Interviewer: What is the target?

Designer: A nonstructural protein from Microviridae sp., possibly just one domain of it. The binder is an antibody Fv, with a heavy chain, HC, and a light chain, LC.

Interviewer: The target reads: MKLNAYTIFDVASGIYMRPFFSQADGQAIRGFKDIATDADHEVGKHPEDYTLFRVGSFNDTTGKMDGDELEKLATGLEMVAQDRQPTQADLKLATEG

The starting design is: VH: QVQLKESGPGLVAPSQSLSITCTVSGFSITGQLMNWVRQPPGKGLEWLGMIVTPEYIAYNSALKSRLSISKDNSKSQVFLKMNSLHTDDTARYYCARQYYGGLDYWGQGTTLTVSS VL: DIQMTQSPASLSASVGETVTITCRASGNIYKRLAWYQQKQGKSPQLLVYYADKLADGVPSRFSGSGSGTQYSLKINSLQPEDFGSYYCQHLGKPPSTFGGGTKLEIK

Where is the site?

Designer: It spans the target's F9 to Y16, two strand segments joined by a loop, along with E42, K45, H46, E48 to T51, F53, L70 and K72. Numbering is sequential along each chain. Binder residues carry HC or LC, and the rest are the target's. Every structure and binding effect here is computed, not measured.

Interviewer: The start is our working design, the basis for comparison. What does G to Y at position 101 of the HC do?

Designer: It brings a large predicted loss. HC G101, in CDR-H3, makes a backbone-to-backbone hydrogen bond with S13. The variant has no reliable pose, so the cause is uncertain. The ring may be hard to accommodate among these particular neighbours.

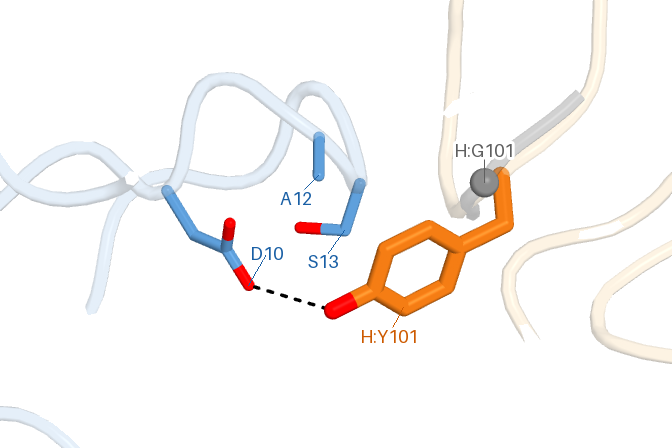
HC G to Y at position 101 near D10, A12 and S13, with the old side chain gray, the new one orange and target residues blue. Only one of the repeated predictions is pictured each time, with dashes for its possible hydrogen bonds; a bond that most other predictions lack is treated as absent in the text.

Interviewer: What about Y to K at HC position 99, with P to V at LC position 94?

Designer: Predicted affinity decreases sharply. HC Y99 rests against I15, and LC P94 against V11. Lysine puts a charge where a ring meets a nonpolar residue, and valine lacks proline's backbone constraint. Either could matter, but the swaps come together and the new pose is uncertain.

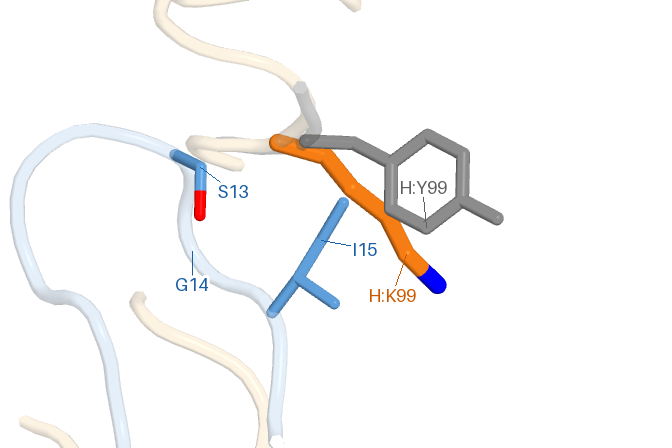
HC Y to K at position 99, with the target's S13, G14 and I15.

Interviewer: And V to M at HC position 52?

Designer: That is predicted to weaken binding. HC V52, in CDR-H2, packs against F9. Methionine is also nonpolar, but its long, flexible chain may suit that ring less well than a branched one. The new contacts can't be read with confidence.

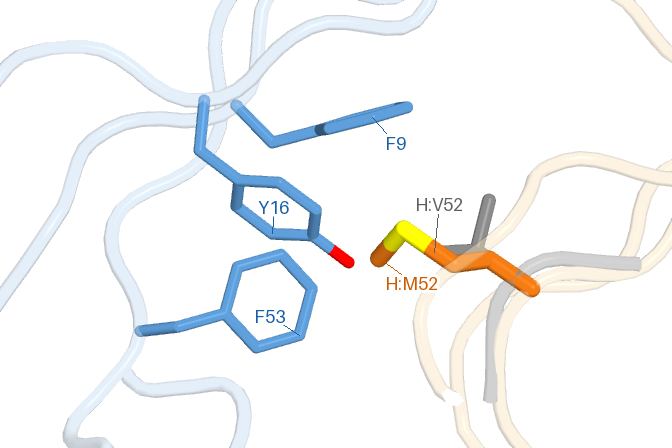
HC V to M at position 52, beside the target's F9, Y16 and F53.

Interviewer: How does G to H at HC position 31 fare?

Designer: The predicted loss is large. HC G31, in CDR-H1, hydrogen-bonds to Y16 through its backbone. A ring could crowd that close approach, though the variant has no dependable pose to confirm it.

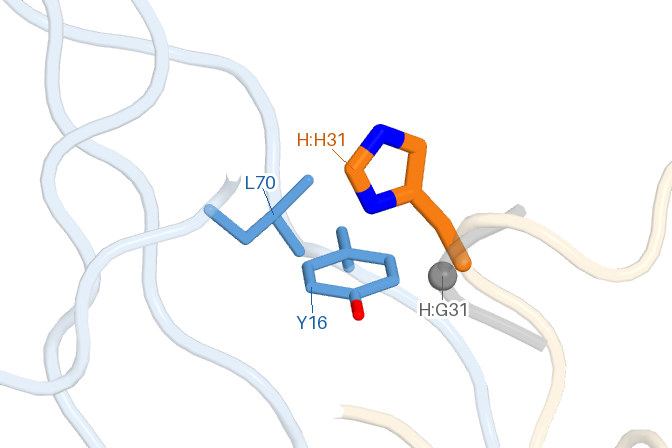
HC G to H at position 31, laid onto the earlier pose, with Y16 and L70.

Interviewer: What happens with E to W at HC position 55?

Designer: Predicted affinity decreases. HC E55 hydrogen-bonds to the backbone of K72. Tryptophan is bulky and cannot accept a hydrogen bond as a carboxylate does, which may explain it, but the variant's placement is unclear.

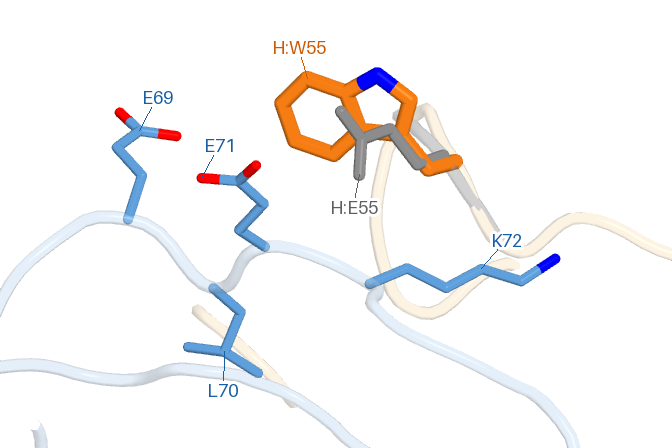
HC E to W at position 55, near the target's E69, L70, E71 and K72.

Interviewer: Take two HC swaps together, G to F at position 31 and T to G at position 53.

Designer: The pair is predicted to weaken binding greatly, and leaves the pose in doubt. Phenylalanine adds bulk by the backbone bond to Y16, while glycine removes the side chain that lies against the target's F53 and L70. I can't divide the blame.

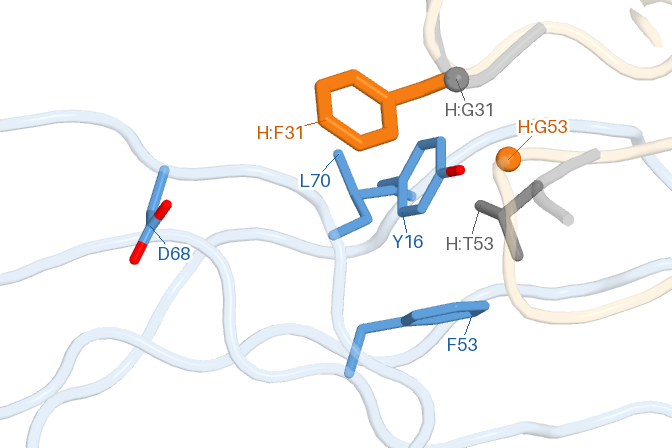
HC G to F at position 31 and T to G at position 53, laid onto the earlier pose, with Y16, F53, D68 and L70.

Interviewer: In the LC, what about R to L at position 32?

Designer: Predicted affinity falls a long way. LC R32, in CDR-L1, forms salt bridges with E42 and D49 and leans on A12 and H46. No trustworthy pose emerges, but leucine cannot pair with those acids, so the missing charge is a likely cause.

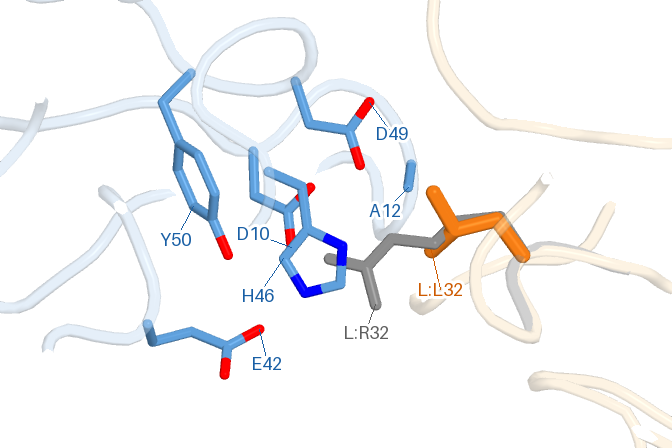
LC R to L at position 32, laid onto the earlier pose, with D10, A12, E42, H46, D49 and Y50.

Interviewer: And P to A at LC position 94, on its own?

Designer: It is a large predicted loss. LC P94 touches V11, and its ring probably helps shape CDR-L3. Alanine offers less surface and more backbone freedom. The resulting pose is uncertain, but changing this proline alone is enough to hurt the prediction.

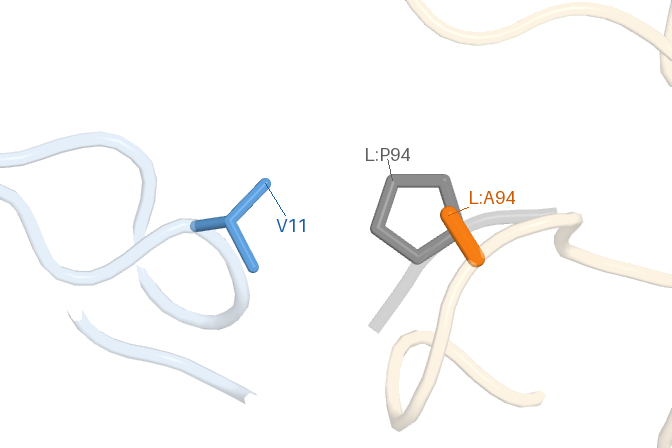
LC P to A at position 94, laid onto the earlier pose, with V11.

Interviewer: What does G to F at LC position 92 give?

Designer: A steep decrease in predicted affinity. LC G92 only grazes V11, A12 and D49, so there is little contact to lose. Perhaps the ring has no room, or the loop needs glycine's flexibility. Without a credible pose, both are guesses.

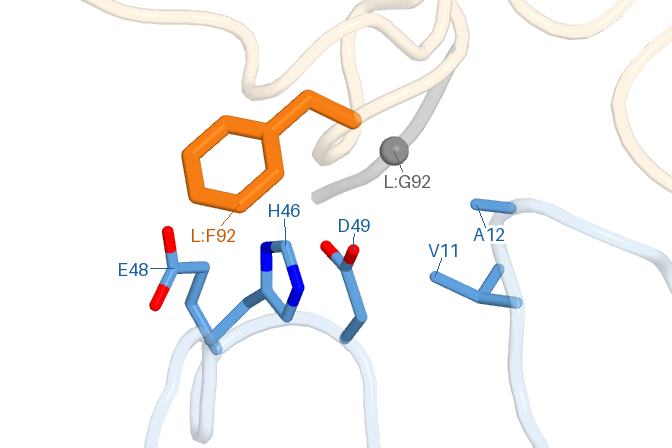
LC G to F at position 92, laid onto the earlier pose, with V11, A12, H46, E48 and D49.

Interviewer: Back at HC position 31, how about G to A?

Designer: This is predicted to weaken binding, though less than histidine, and again the pose is unreliable. Since even a methyl group costs something, I infer that the backbone bond to Y16 needs glycine's small size or its unusual backbone angles.

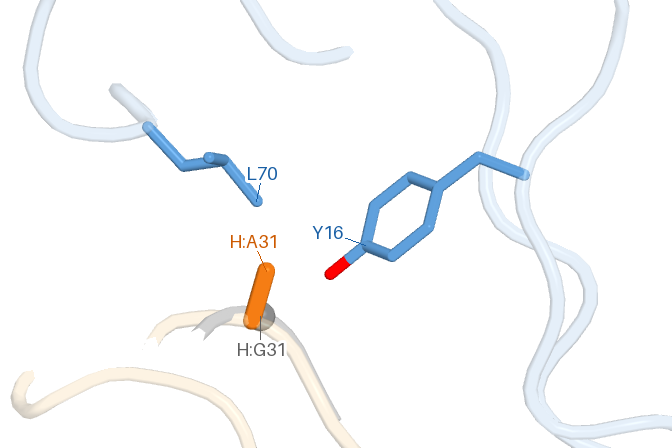
HC G to A at position 31, with the target's Y16 and L70.

Interviewer: What about K to S at LC position 93?

Designer: That is a predicted gain, and it becomes the working design. LC K93 lies against E48 and L77, with a backbone hydrogen bond to D49. Serine gives up L77, keeps the others and adds a hydrogen bond to the backbone of E48. Lysine makes no salt bridge here, so a short polar group may be more useful than its charge.

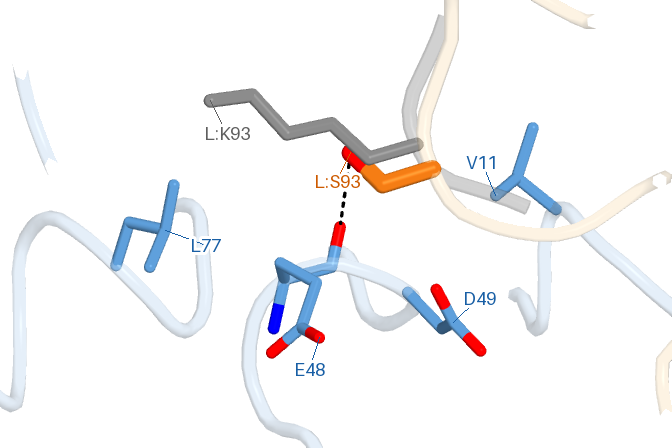
LC K to S at position 93, with the target's V11, E48, D49 and L77.

Interviewer: On that design, what do V to L at HC position 52 and T to I at HC position 53 do?

Designer: Together they are predicted to strengthen binding, and both join the working design. HC L52 keeps valine's contact with F9 and also reaches the target's F53. HC I53 meets F53 and L70 as threonine does, with a wholly nonpolar side chain. Branched hydrocarbons plausibly fill this greasy patch better, though neither swap can be credited alone.

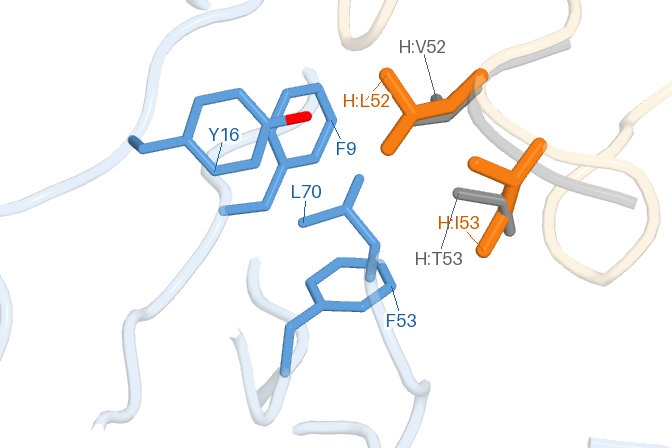
HC V to L at position 52 and T to I at position 53, with F9, Y16, F53 and L70.

Interviewer: And Q to I at HC position 98?

Designer: Predicted affinity increases, so this swap is kept too. HC Q98 hydrogen-bonds to the backbone of V11 and A12, whereas isoleucine packs against S13 and G14. Elsewhere, LC L91 gains contact with A12, and HC I53 loses the target's F53. A close nonpolar fit around the loop seems to outweigh the lost hydrogen bonds.

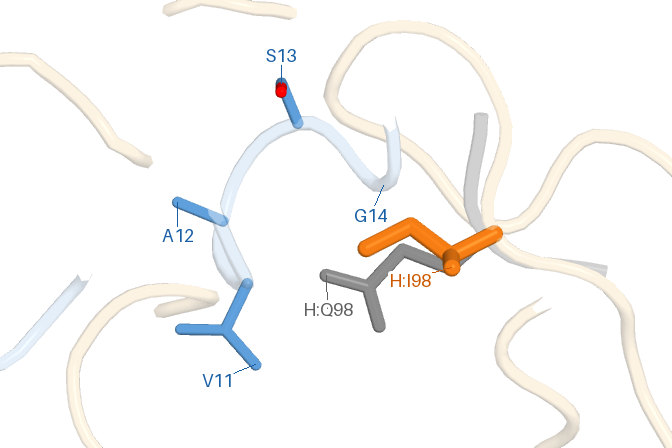
HC Q to I at position 98, with the target's V11, A12, S13 and G14.

Interviewer: How does Y to N at HC position 100 compare?

Designer: Predicted affinity is about unchanged, and the working design keeps tyrosine. Both residues make a backbone-to-backbone hydrogen bond with S13 and touch I15. That suggests the main chain matters more here than the ring.

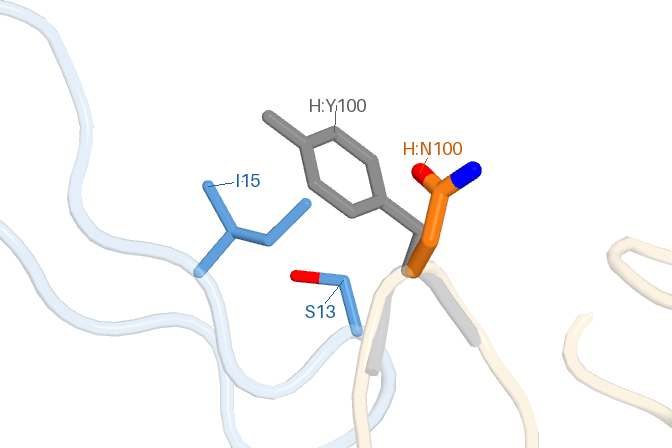
HC Y to N at position 100, with the old binder laid onto the new pose, beside S13 and I15.

Interviewer: Suppose Y to N at HC position 100 comes with G to Y at HC position 101.

Designer: Predicted binding stays about level, so neither is adopted. HC N100 retains its contacts. HC Y101 trades glycine's backbone bond with S13 for a hydrogen bond to D10 and packing on A12 and S13. Meanwhile HC I98 loses S13, and two bonds present in the working design go: LC Y30's to the K45 backbone and LC R32's salt bridge with D10. The changes may cancel. Tyrosine's large predicted loss in the starting design evidently depends on context, though I can't say which intervening swap matters.

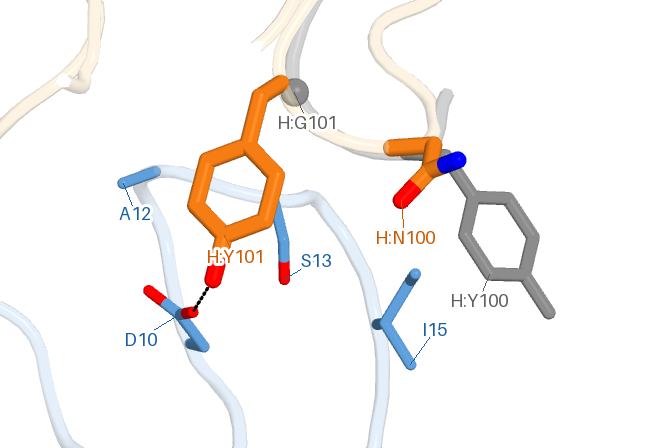
HC Y to N at position 100 and G to Y at position 101, with D10, A12, S13 and I15.

Interviewer: What about Y to R at HC position 100, with R to E at LC position 32?

Designer: That is predicted to weaken binding severely. HC R100 preserves the contacts with S13 and I15. LC E32 still touches A12, but loses H46 and arginine's salt bridges with D10 and D49, and puts a negative charge near D49. LC Y30 also loses its bond to K45, and LC L91 its contact with A12. Charge reversal is the likelier cause, given the leucine result, although this pair doesn't isolate it.

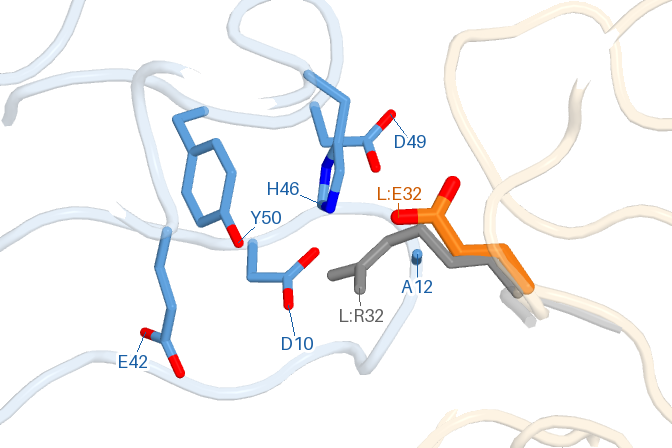
LC R to E at position 32, with the target's D10, A12, E42, H46, D49 and Y50.

Interviewer: And M to F at HC position 50?

Designer: There is no appreciable predicted change, so methionine stays. Either residue packs against V11. With phenylalanine, LC R32 gains packing on D49, but HC L33 and LC P94 lose touch with V11. The ring appears to redistribute contact more than add it.

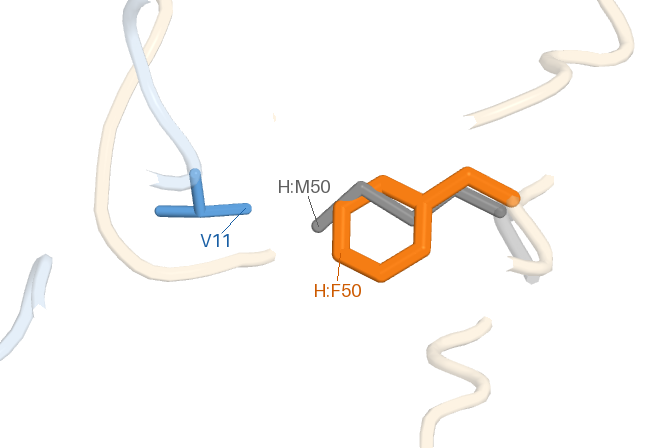
HC M to F at position 50, beside the target's V11.

Interviewer: Which design is best overall?

Designer: The one carrying LC S93 with HC L52, I53 and I98. It shows a large predicted gain over the start, with moderate confidence in the modelled interface.

Its sequences are: VH: QVQLKESGPGLVAPSQSLSITCTVSGFSITGQLMNWVRQPPGKGLEWLGMILIPEYIAYNSALKSRLSISKDNSKSQVFLKMNSLHTDDTARYYCARIYYGGLDYWGQGTTLTVSS VL: DIQMTQSPASLSASVGETVTITCRASGNIYKRLAWYQQKQGKSPQLLVYYADKLADGVPSRFSGSGSGTQYSLKINSLQPEDFGSYYCQHLGSPPSTFGGGTKLEIK

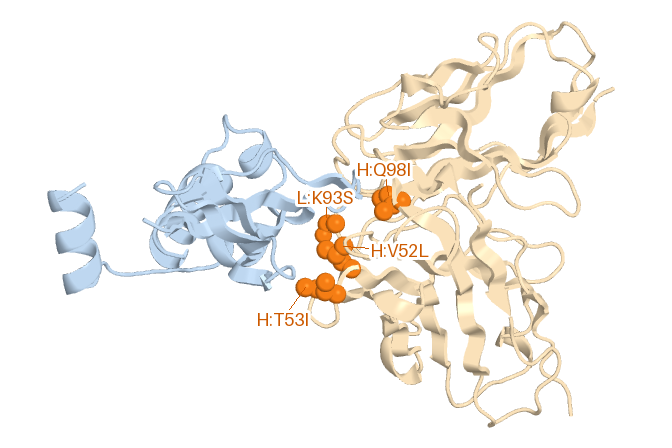
The final complex, with the target pale blue, the binder pale orange and side chains that differ from the start as orange spheres.

Interviewer: So what does this target want from a binder?

Designer: The predictions favor nonpolar cover for F9, V11, F53 and L70, with branched side chains at HC positions 52 and 53, supported by HC L33, M50 and Y56 and LC P94. Around the S13 loop they favor isoleucine at HC position 98 and backbone hydrogen bonds from HC positions 100 and 101, where side chains have some latitude depending on context. The acidic patch at D10 and D49 is best met by arginine at LC position 32, and E48 by a small polar serine at LC position 93.

They argue against removing or reversing that arginine's charge, replacing LC P94, giving HC G31 a side chain, or putting a bulky ring at LC position 92. Methionine at HC position 52 and tryptophan at HC position 55 are also disfavored. Most of these warnings come from variants with uncertain poses, so the reasons for them remain inferences.